# A helical minibinder against a putative phage tail assembly chaperone

A methionine, long, flexible and nonpolar, sits among the helices of a putative phage tail assembly chaperone from the Vibrio harveyi group. Aromatic and aliphatic side chains lie nearby, with polar and charged residues around them. This surface is the target of a 93-residue minibinder. All structures here are computer models, and effects on binding are predicted from their interfaces rather than measured.

Target sequence, possibly a single domain of the protein: MSDKTESKMQPIAIDENEALKILEGFAAKNEIIVPFVVNGQMLHEGIKFNVPLERYNKFLNDSQSGKQSMTATAKNFLIDIVDKEHKAFLIKSLQVKGVLNYFMERVTSEAQPNFGETLD

Starting binder: GDEEVREFYELLREEKREFNREINEFKRGNDDDDSEELEELELGLIFFLIRAKKELAVLLARGEDIEDYRREVKEQFRGIMRRLKRFRRRVSR

Predicted structure:
């Protein structure tokens, strides 16, 4: 995995802190609810995750550090952001093959700013 | 500026080639239960997509024209993800 750092600052526009606040306001959500559905069967109607920007950035940094496997990094992230009422269920569910990627794909698609798509 | 944008684009193209190569290697050679390794490859793509979209957001906030790069991330890497999911379903049969 590439260890590319962030791009250098541009000389124009707004300052970096203000830009980050604007980005936080576009598409990122603090609370994400993910229904758990397997083969058409609903195993849980909605597992809640709370993922503020600093938690998301910590995940990105951990994923690049090489100190843990990608699997461990992803599990720690989900367990760290899941609502306490669902934590035990999530931990047990993550023991099943494929469940980690199920939640990672759905949580990160909602937690990321969605800047490249025009909303109609 | 422009140099950072081009370096990011070249990184995207290199990672795209690498993921496609790895999928082709699994497609050609794996008869055993490689479902765990395919899940790790899928997770790696998820990680890369997360990082790529973050980098695009930074470039956009700085006023760069990112439309070509946004389209590349969306269209090409989604295609790679679909290939992985189809292939993983075949292996898990």
């Amino acid at each position: 995995m590439s260890d590319k750092t962030e791009s250098k600052m541009q000389p124009i526009a707004i300052d970096e802190n203000e830009a980050l606040k604007i980005l936080e306001g576009f598409a990122a959500k603090n609370e994400i609810i993910v229904p758990f559905v397997v083969n058409g069967q609903m195993l849980h109607e909605g597992i809640k995750f709370n993922v503020p920007l600093e938690r998301y950035n910590k995940f990105l940094n951990d994923s690049q550090s090489g100190k843990q496997s990608m699997t461990a990094t992803a599990k720690n992230f989900l367990i760290d952001i899941v609502d306490k009422e669902h934590k035990a269920f999530l931990i047990k569910s993550l023991q099943v093959k494929g469940v980690l990627n199920y939640f990672m794909e759905r949580v990160t698609s909602e937690a990321q700013p969605n800047f490249g798509e025009t909303l109609d | 500026g422009d140099e950072e944008v081009r370096e990011f684009y070249e990184l995207l193209r290199e990672e795209k080639r690498e993921f496609n190569r790895e999928i082709n290697e699994f497609k050609r050679g794996n008869d055993d239960d490689d479902s765990e390794e395919l899940e790790e490859l899928e997770l790696g793509l998820i990680f890369f997509l997360i990082r790529a979209k973050k980098e695009l957001a930074v470039l956009l906030a700085r006023g760069e024209d990112i439309e070509d790069y946004r389209r590349e991330v969306k269209e090409q890497f989604r295609g790679i993800m679909r290939r992985l999911k189809r292939f993983r379903r075949r292996v898990s049969r």

The binder initially lays its second helix across the site, with Leu43 and Phe47 against the target's methionine, Met70. Every substitution is made in the binder and compared with the working design, the best one so far.

## 1. Ile50→Ala

With Ile50→Ala, predicted affinity increases greatly. In helix 2, the isoleucine lies against target Tyr56, Phe59, Leu60, Thr108 and Gln112, whereas alanine meets only Thr108. The binder repositions, and its Lys53 gains a hydrogen bond to the backbone of target Ser109. The branched side chain probably crowds the site, and a methyl group lets the helix settle. This becomes the working design.

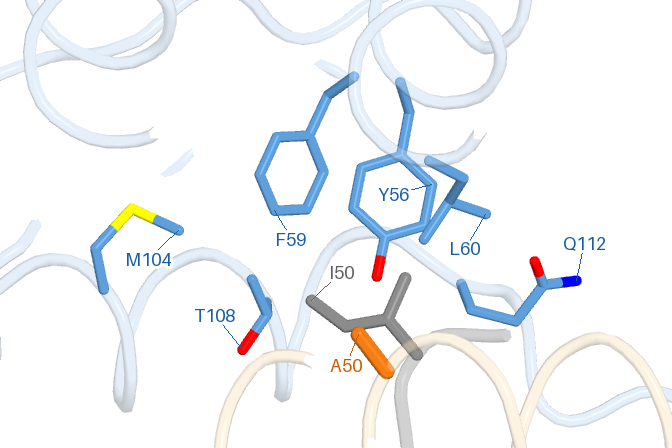
Ile50→Ala near target Tyr56, Phe59, Leu60 and Thr108, with the old side chain gray, the new one orange and target residues blue. Only one of the repeated predictions is pictured each time, with dashes for its possible hydrogen bonds; the text counts only contacts that most of the models share.

## 2. Glu39→Tyr and Phe47→Tyr

Together, Glu39→Tyr and Phe47→Tyr are predicted to be neutral. Tyr39 trades a hydrogen bond to the backbone of target Gly98 for packing against Lys97 and Gly98. Tyr47 stays against target Phe59, Ser63, Met70 and Ala74, hydrogen bonding to the backbone of the latter two, but leaves Thr73 and Met104. Gains and losses may cancel in the shifted pose. Neither substitution is kept.

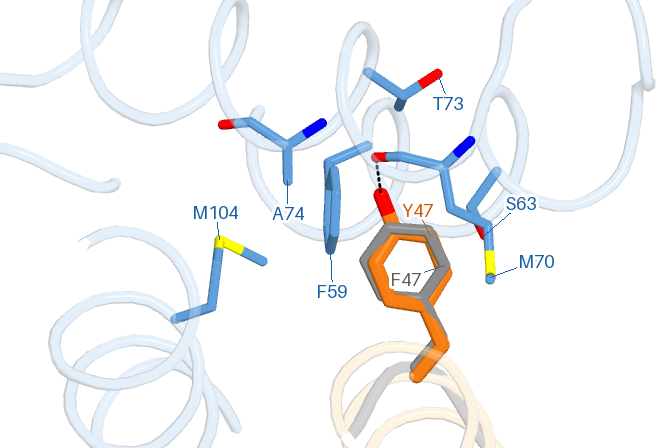
Phe47→Tyr among target Phe59, Ser63, Met70 and Ala74.

## 3. Ala50→Arg and Arg70→Asn

Computed binding goes down sharply with Ala50→Arg and Arg70→Asn, and the binder cannot be placed reliably. Its Arg70, in helix 3, only grazes target Glu117 beforehand. Suspicion therefore falls on Arg50, which brings bulk and charge to a position where even isoleucine seems too large, although the effects are not separated. The working design stands.

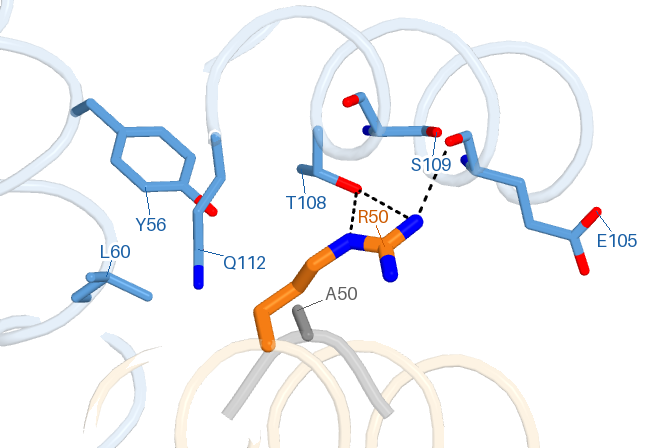
Ala50→Arg near target Tyr56, Leu60, Thr108 and Gln112.

## 4. Glu40→Asp and Lys53→His

Glu40→Asp with Lys53→His leaves predicted affinity about the same. Either acid at position 40 merely brushes target Met70. His53 gives up the lysine's hydrogen bonds to target Ser109 and Asn114 but makes one to Gln112. As the binder moves, its Leu56 and Arg70 meet target Phe115, while Ala50 leaves Thr108. These polar contacts appear exchangeable, and the pair is not retained.

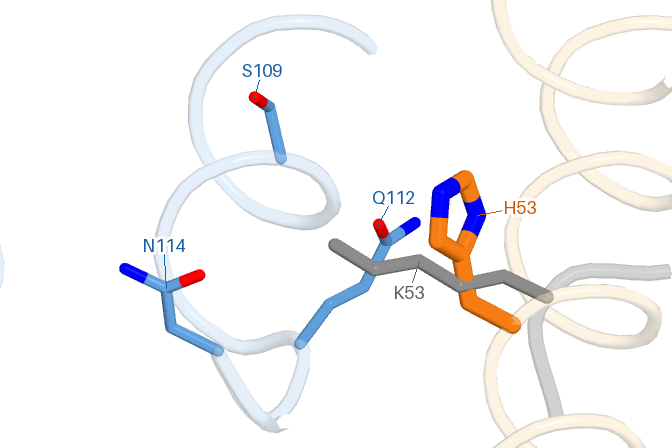
Lys53→His beside target Ser109, Gln112 and Asn114.

## 5. Ile46→Lys

Ile46→Lys is predicted to be strongly deleterious, and no dependable complex emerges. The isoleucine, in helix 2, rests against target Asn101, Met104 and Glu105. Although the nearby glutamate might seem to invite a lysine, the result suggests that this position needs compact nonpolar packing and cannot offset the cost of burying a charge. Ile46 stays.

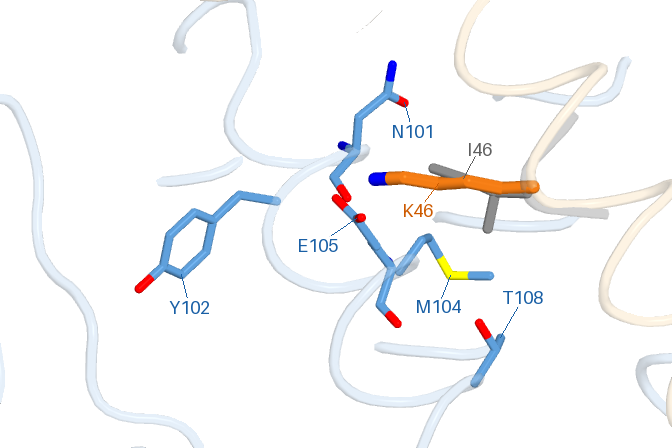
Ile46→Lys, laid onto the earlier pose, near target Asn101, Met104 and Glu105.

## 6. Phe47→Arg

Predicted affinity decreases steeply with Phe47→Arg, leaving the binding mode unresolved. The phenyl ring occupies a largely nonpolar hollow formed by target Phe59, Ser63, Met70, Thr73, Ala74 and Met104. Arginine would probably lose its hydration there without finding a countercharge, whereas the earlier tyrosine preserves an uncharged ring. Phe47 remains.

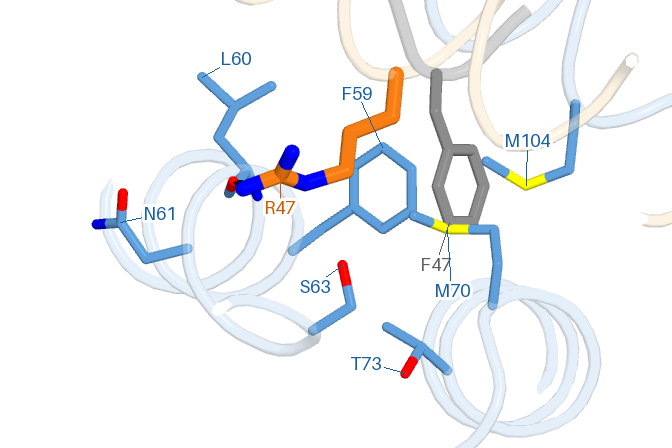
Phe47→Arg near target Phe59, Ser63, Met70 and Met104.

## 7. Leu43→Phe and Lys53→Arg

For Leu43→Phe with Lys53→Arg, computed binding goes down by a wide margin, and the model finds no convincing placement. Leu43 fits among target Met70, Ala74, Asn101 and Met104, where a rigid ring may be too large. Arginine preserves the charge and hydrogen-bonding ability of Lys53, so it is the less likely cause, though it is not cleared. Both are dropped.

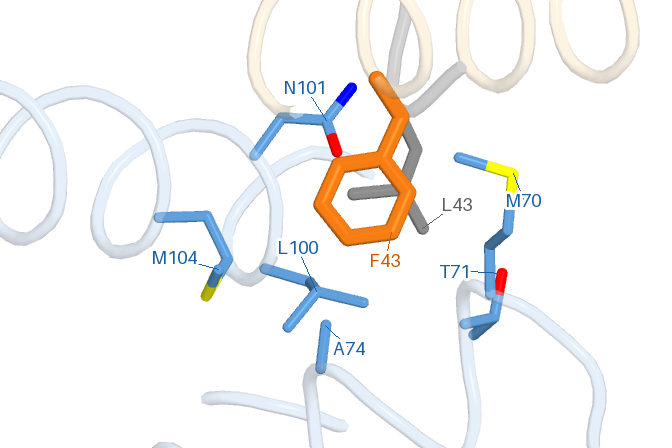
Leu43→Phe among target Met70, Ala74, Asn101 and Met104.

## 8. Tyr9→Lys and Asn20→Lys

The combination of Tyr9→Lys and Asn20→Lys is predicted to be beneficial. Neither original residue, both in helix 1, contacts the target consistently. Now Lys9 forms a salt bridge with target Glu117, and Lys20 just reaches Glu105. In the adjusted pose, binder Lys16 also pairs with Glu105, while binder Lys53 loses its bond to Ser109. Added positive charge facing these glutamates plausibly explains the gain, and both lysines enter the working design.

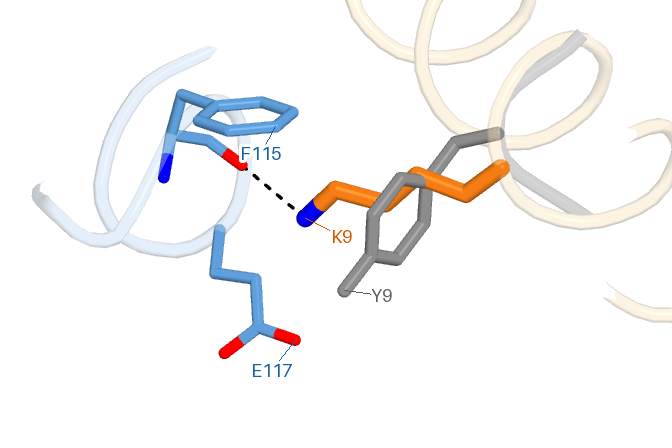
Tyr9→Lys near target Phe115 and Glu117, with the old binder laid onto the new pose.

## 9. Lys9→Asn and Ala61→Gln

Computed binding holds roughly steady with Lys9→Asn and Ala61→Gln. Asn9 touches target Glu117 without a salt bridge, but binder Arg13 supplies one, and binder Lys53 gains hydrogen bonds to target Gln112 and Asn114. Position 61 stays clear of the interface. A neighboring basic residue can apparently stand in for Lys9. The working design is unchanged.

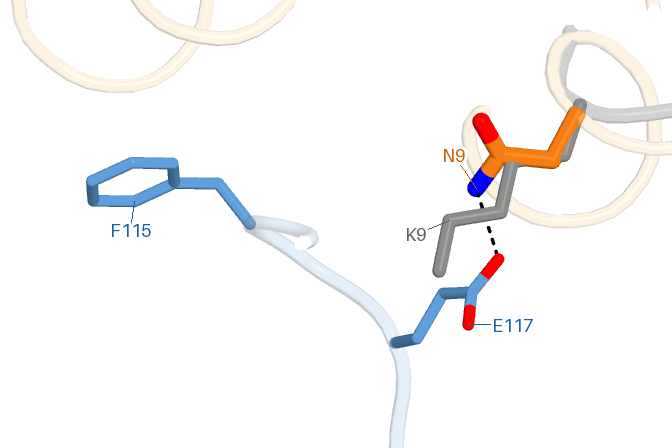
Lys9→Asn near target Phe115 and Glu117.

## 10. Phe47→Ile and Arg62→Leu

With Phe47→Ile and Arg62→Leu, predicted affinity decreases. Ile47 still meets target Phe59, Ser63 and Met70 but misses Thr73 and Ala74. Leu62 brushes target Ile12, where the arginine has no lasting contact. The pose changes, and binder Lys85 replaces Lys16 as the partner of target Glu105. An underfilled hollow at position 47 is the likeliest, though unproven, explanation. The pair is set aside.

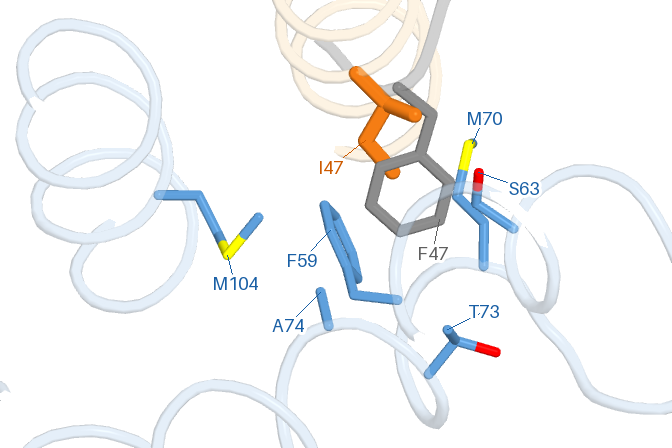
Phe47→Ile among target Phe59, Met70, Thr73 and Ala74.

## 11. Lys16→Arg

Lys16→Arg is predicted to be essentially neutral. Arginine maintains the salt bridge from helix 1 to target Glu105 but loses the lysine's packing against it, while binder Glu40 gains a hydrogen bond to target Thr71. Charge seems to matter more here than side-chain shape. Lys16 is retained.

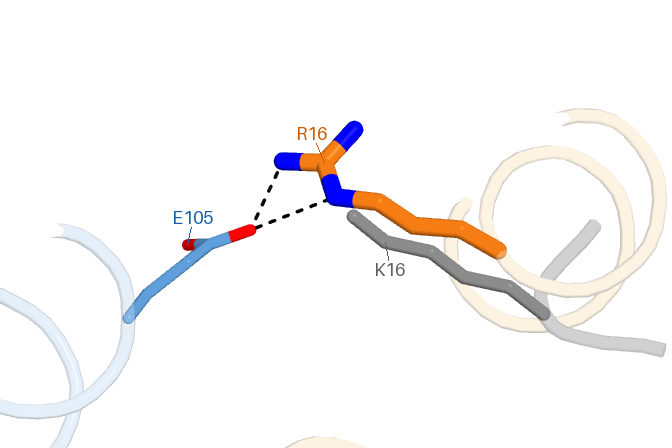
Lys16→Arg opposite target Glu105.

## 12. Ser35→Asn and Lys54→Phe

Predicted affinity hardly moves with Ser35→Asn and Lys54→Phe. In the binder's loop, Asn35 loses a marginal contact with target Lys97. Lys54 hydrogen bonds to target Asn57 and Gln112 and rests against Leu60; Phe54 instead nestles among Leu23, Leu53, Tyr56, Leu60 and Pro113 as the binder shifts. The broader nonpolar contact may only repay the lost hydrogen bonds. Neither substitution goes forward.

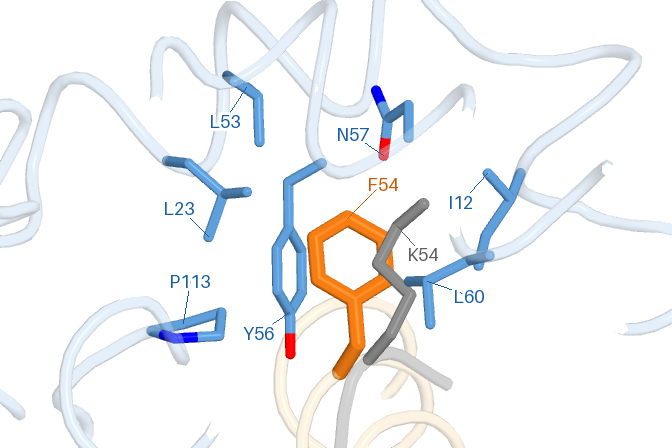
Lys54→Phe near target Leu23, Tyr56, Asn57, Leu60 and Pro113.

## 13. Asp2→Arg and Leu43→His

Asp2→Arg with Leu43→His is predicted to be severely deleterious, with no trustworthy model of the complex. Asp2, near the start of helix 1, only skims target Gly116. The more probable cause is His43, a flat, polar ring in the space that leucine fills between target Met70, Ala74 and Met104. The working design keeps both original residues.

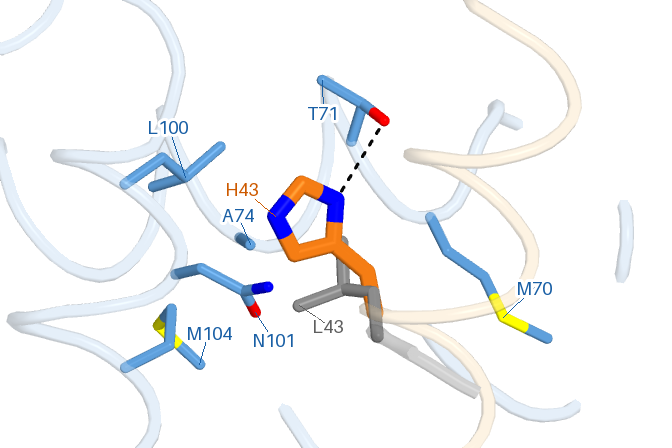
Leu43→His among target Met70, Ala74, Asn101 and Met104.

## 14. Glu39→Asp and Glu55→Arg

Computed binding goes up with Glu39→Asp and Glu55→Arg. Asp39 preserves the backbone hydrogen bond to target Asn101 and adds packing and a salt bridge with Lys97, suggesting that the shorter acid is better positioned. Residue 55 has no consistent target contact before or after, though its charge reversal could act at a distance. The gain comes despite binder Glu42 now lying near the like-charged target Glu105. Both substitutions join the working design.

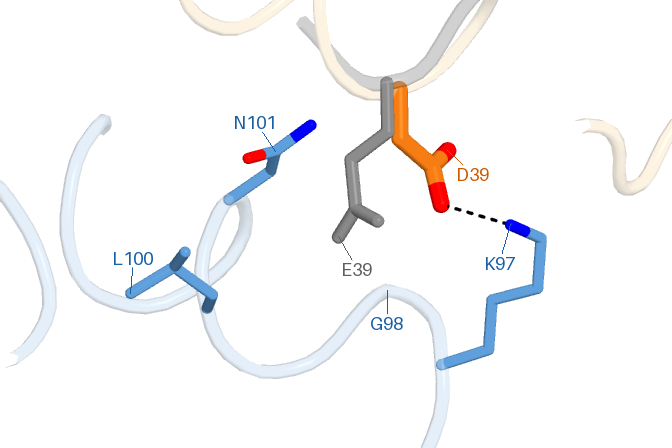
Glu39→Asp beside target Lys97, Gly98 and Asn101.

## 15. Leu43→Asp and Lys53→Ser

Leu43→Asp and Lys53→Ser bring a large decrease in predicted affinity, and the binder's position becomes uncertain. By now Lys53 only lightly touches target Thr108, Ser109 and Gln112, so serine probably sacrifices little. Asp43, however, would replace nonpolar packing with a carboxylate beside target Met70 and Met104, where shedding water is costly. Both are discarded.

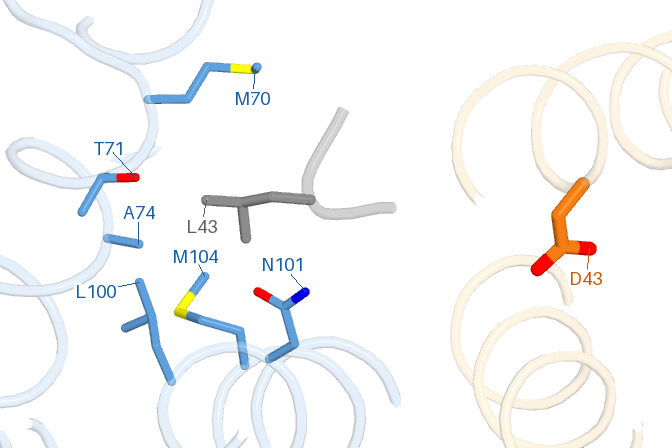
Leu43→Asp, laid onto the earlier pose, near target Met70, Ala74 and Met104.

## 16. Glu40→Pro and Arg51→Pro

With Glu40→Pro and Arg51→Pro, computed binding goes down drastically and no credible arrangement is found. Glu40 sits at the fringe of target Met70 and Thr71, while Arg51 hydrogen bonds to Ser63 and leans against Gln64. Beyond removing these contacts, the prolines lack backbone amide hydrogens and probably distort helix 2, the main binding element. Neither is adopted.

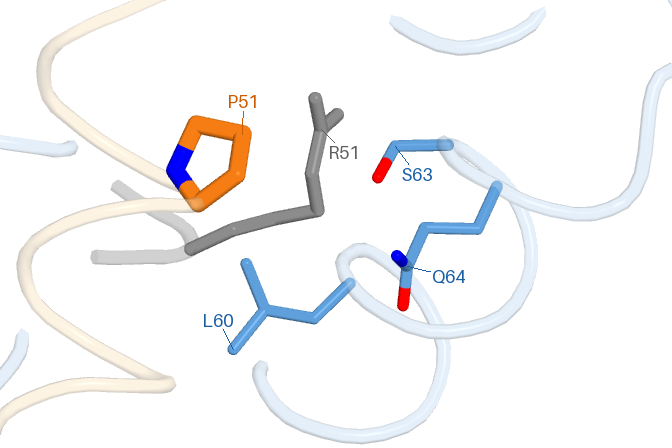
Arg51→Pro, laid onto the earlier pose, near target Leu60, Ser63 and Gln64.

## 17. Glu42→Gln and Leu43→Ile

The pairing of Glu42→Gln and Leu43→Ile is predicted to be highly deleterious. Gln42 removes the like charge near target Glu105 but loses the hydrogen bond to Asn101. Ile43 keeps target Met70 and Met104, exchanging Ala74 and Asn101 for Thr71 and Leu100. The binder slips, breaking hydrogen bonds from its Asp39 to target Asn101 and from its Arg51 to Ser63. Isoleucine's branching near the backbone may misalign the helix, though Gln42 could share responsibility. The working design stays as it is.

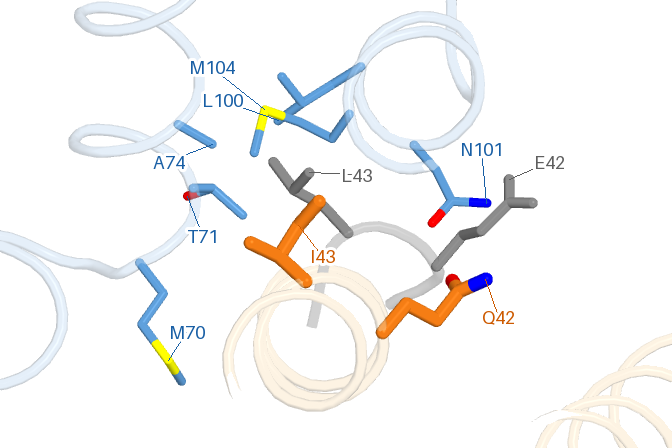
Leu43→Ile, made together with Glu42→Gln, near target Met70, Thr71, Leu100 and Met104.

## What the target favors

The best design carries Tyr9→Lys, Asn20→Lys, Glu39→Asp, Ile50→Ala and Glu55→Arg. Its interface is modelled with confidence, and its predicted affinity is far above that of the starting binder.

Final binder: GDEEVREFKELLREEKREFKREINEFKRGNDDDDSEELDELELGLIFFLARAKKRLAVLLARGEDIEDYRREVKEQFRGIMRRLKRFRRRVSR

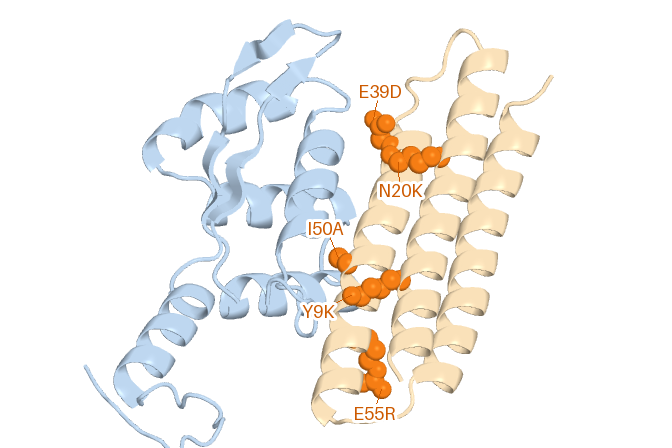
The final complex, with the target pale blue, the binder pale orange and side chains that differ from the start as orange spheres.

The predictions favor an unbroken helix 2 presenting nonpolar side chains of the appropriate size. Binder Phe47 fills the hollow by target Phe59, Met70 and Ala74, and tyrosine appears tolerable there. Ile46 covers target Asn101 and Met104, while position 50, facing Thr108, prefers a small residue such as alanine. Position 43 favors leucine: every replacement, whether aromatic, charged or differently branched, accompanies a large predicted loss, although none is tested alone.

Around this core, the models favor complementary charges, with binder Asp39 facing target Lys97, Lys16 and Lys20 facing Glu105, and Lys9 facing Glu117. Binder Glu42, Arg51 and Lys54 add hydrogen bonds to target Asn101, Ser63 and Asn57, respectively. Several peripheral positions accept alternatives with little computed change. The predictions argue against charge at binder positions 43, 46 and 47, a smaller aliphatic residue at 47, bulk at 50, and proline within the binding helix.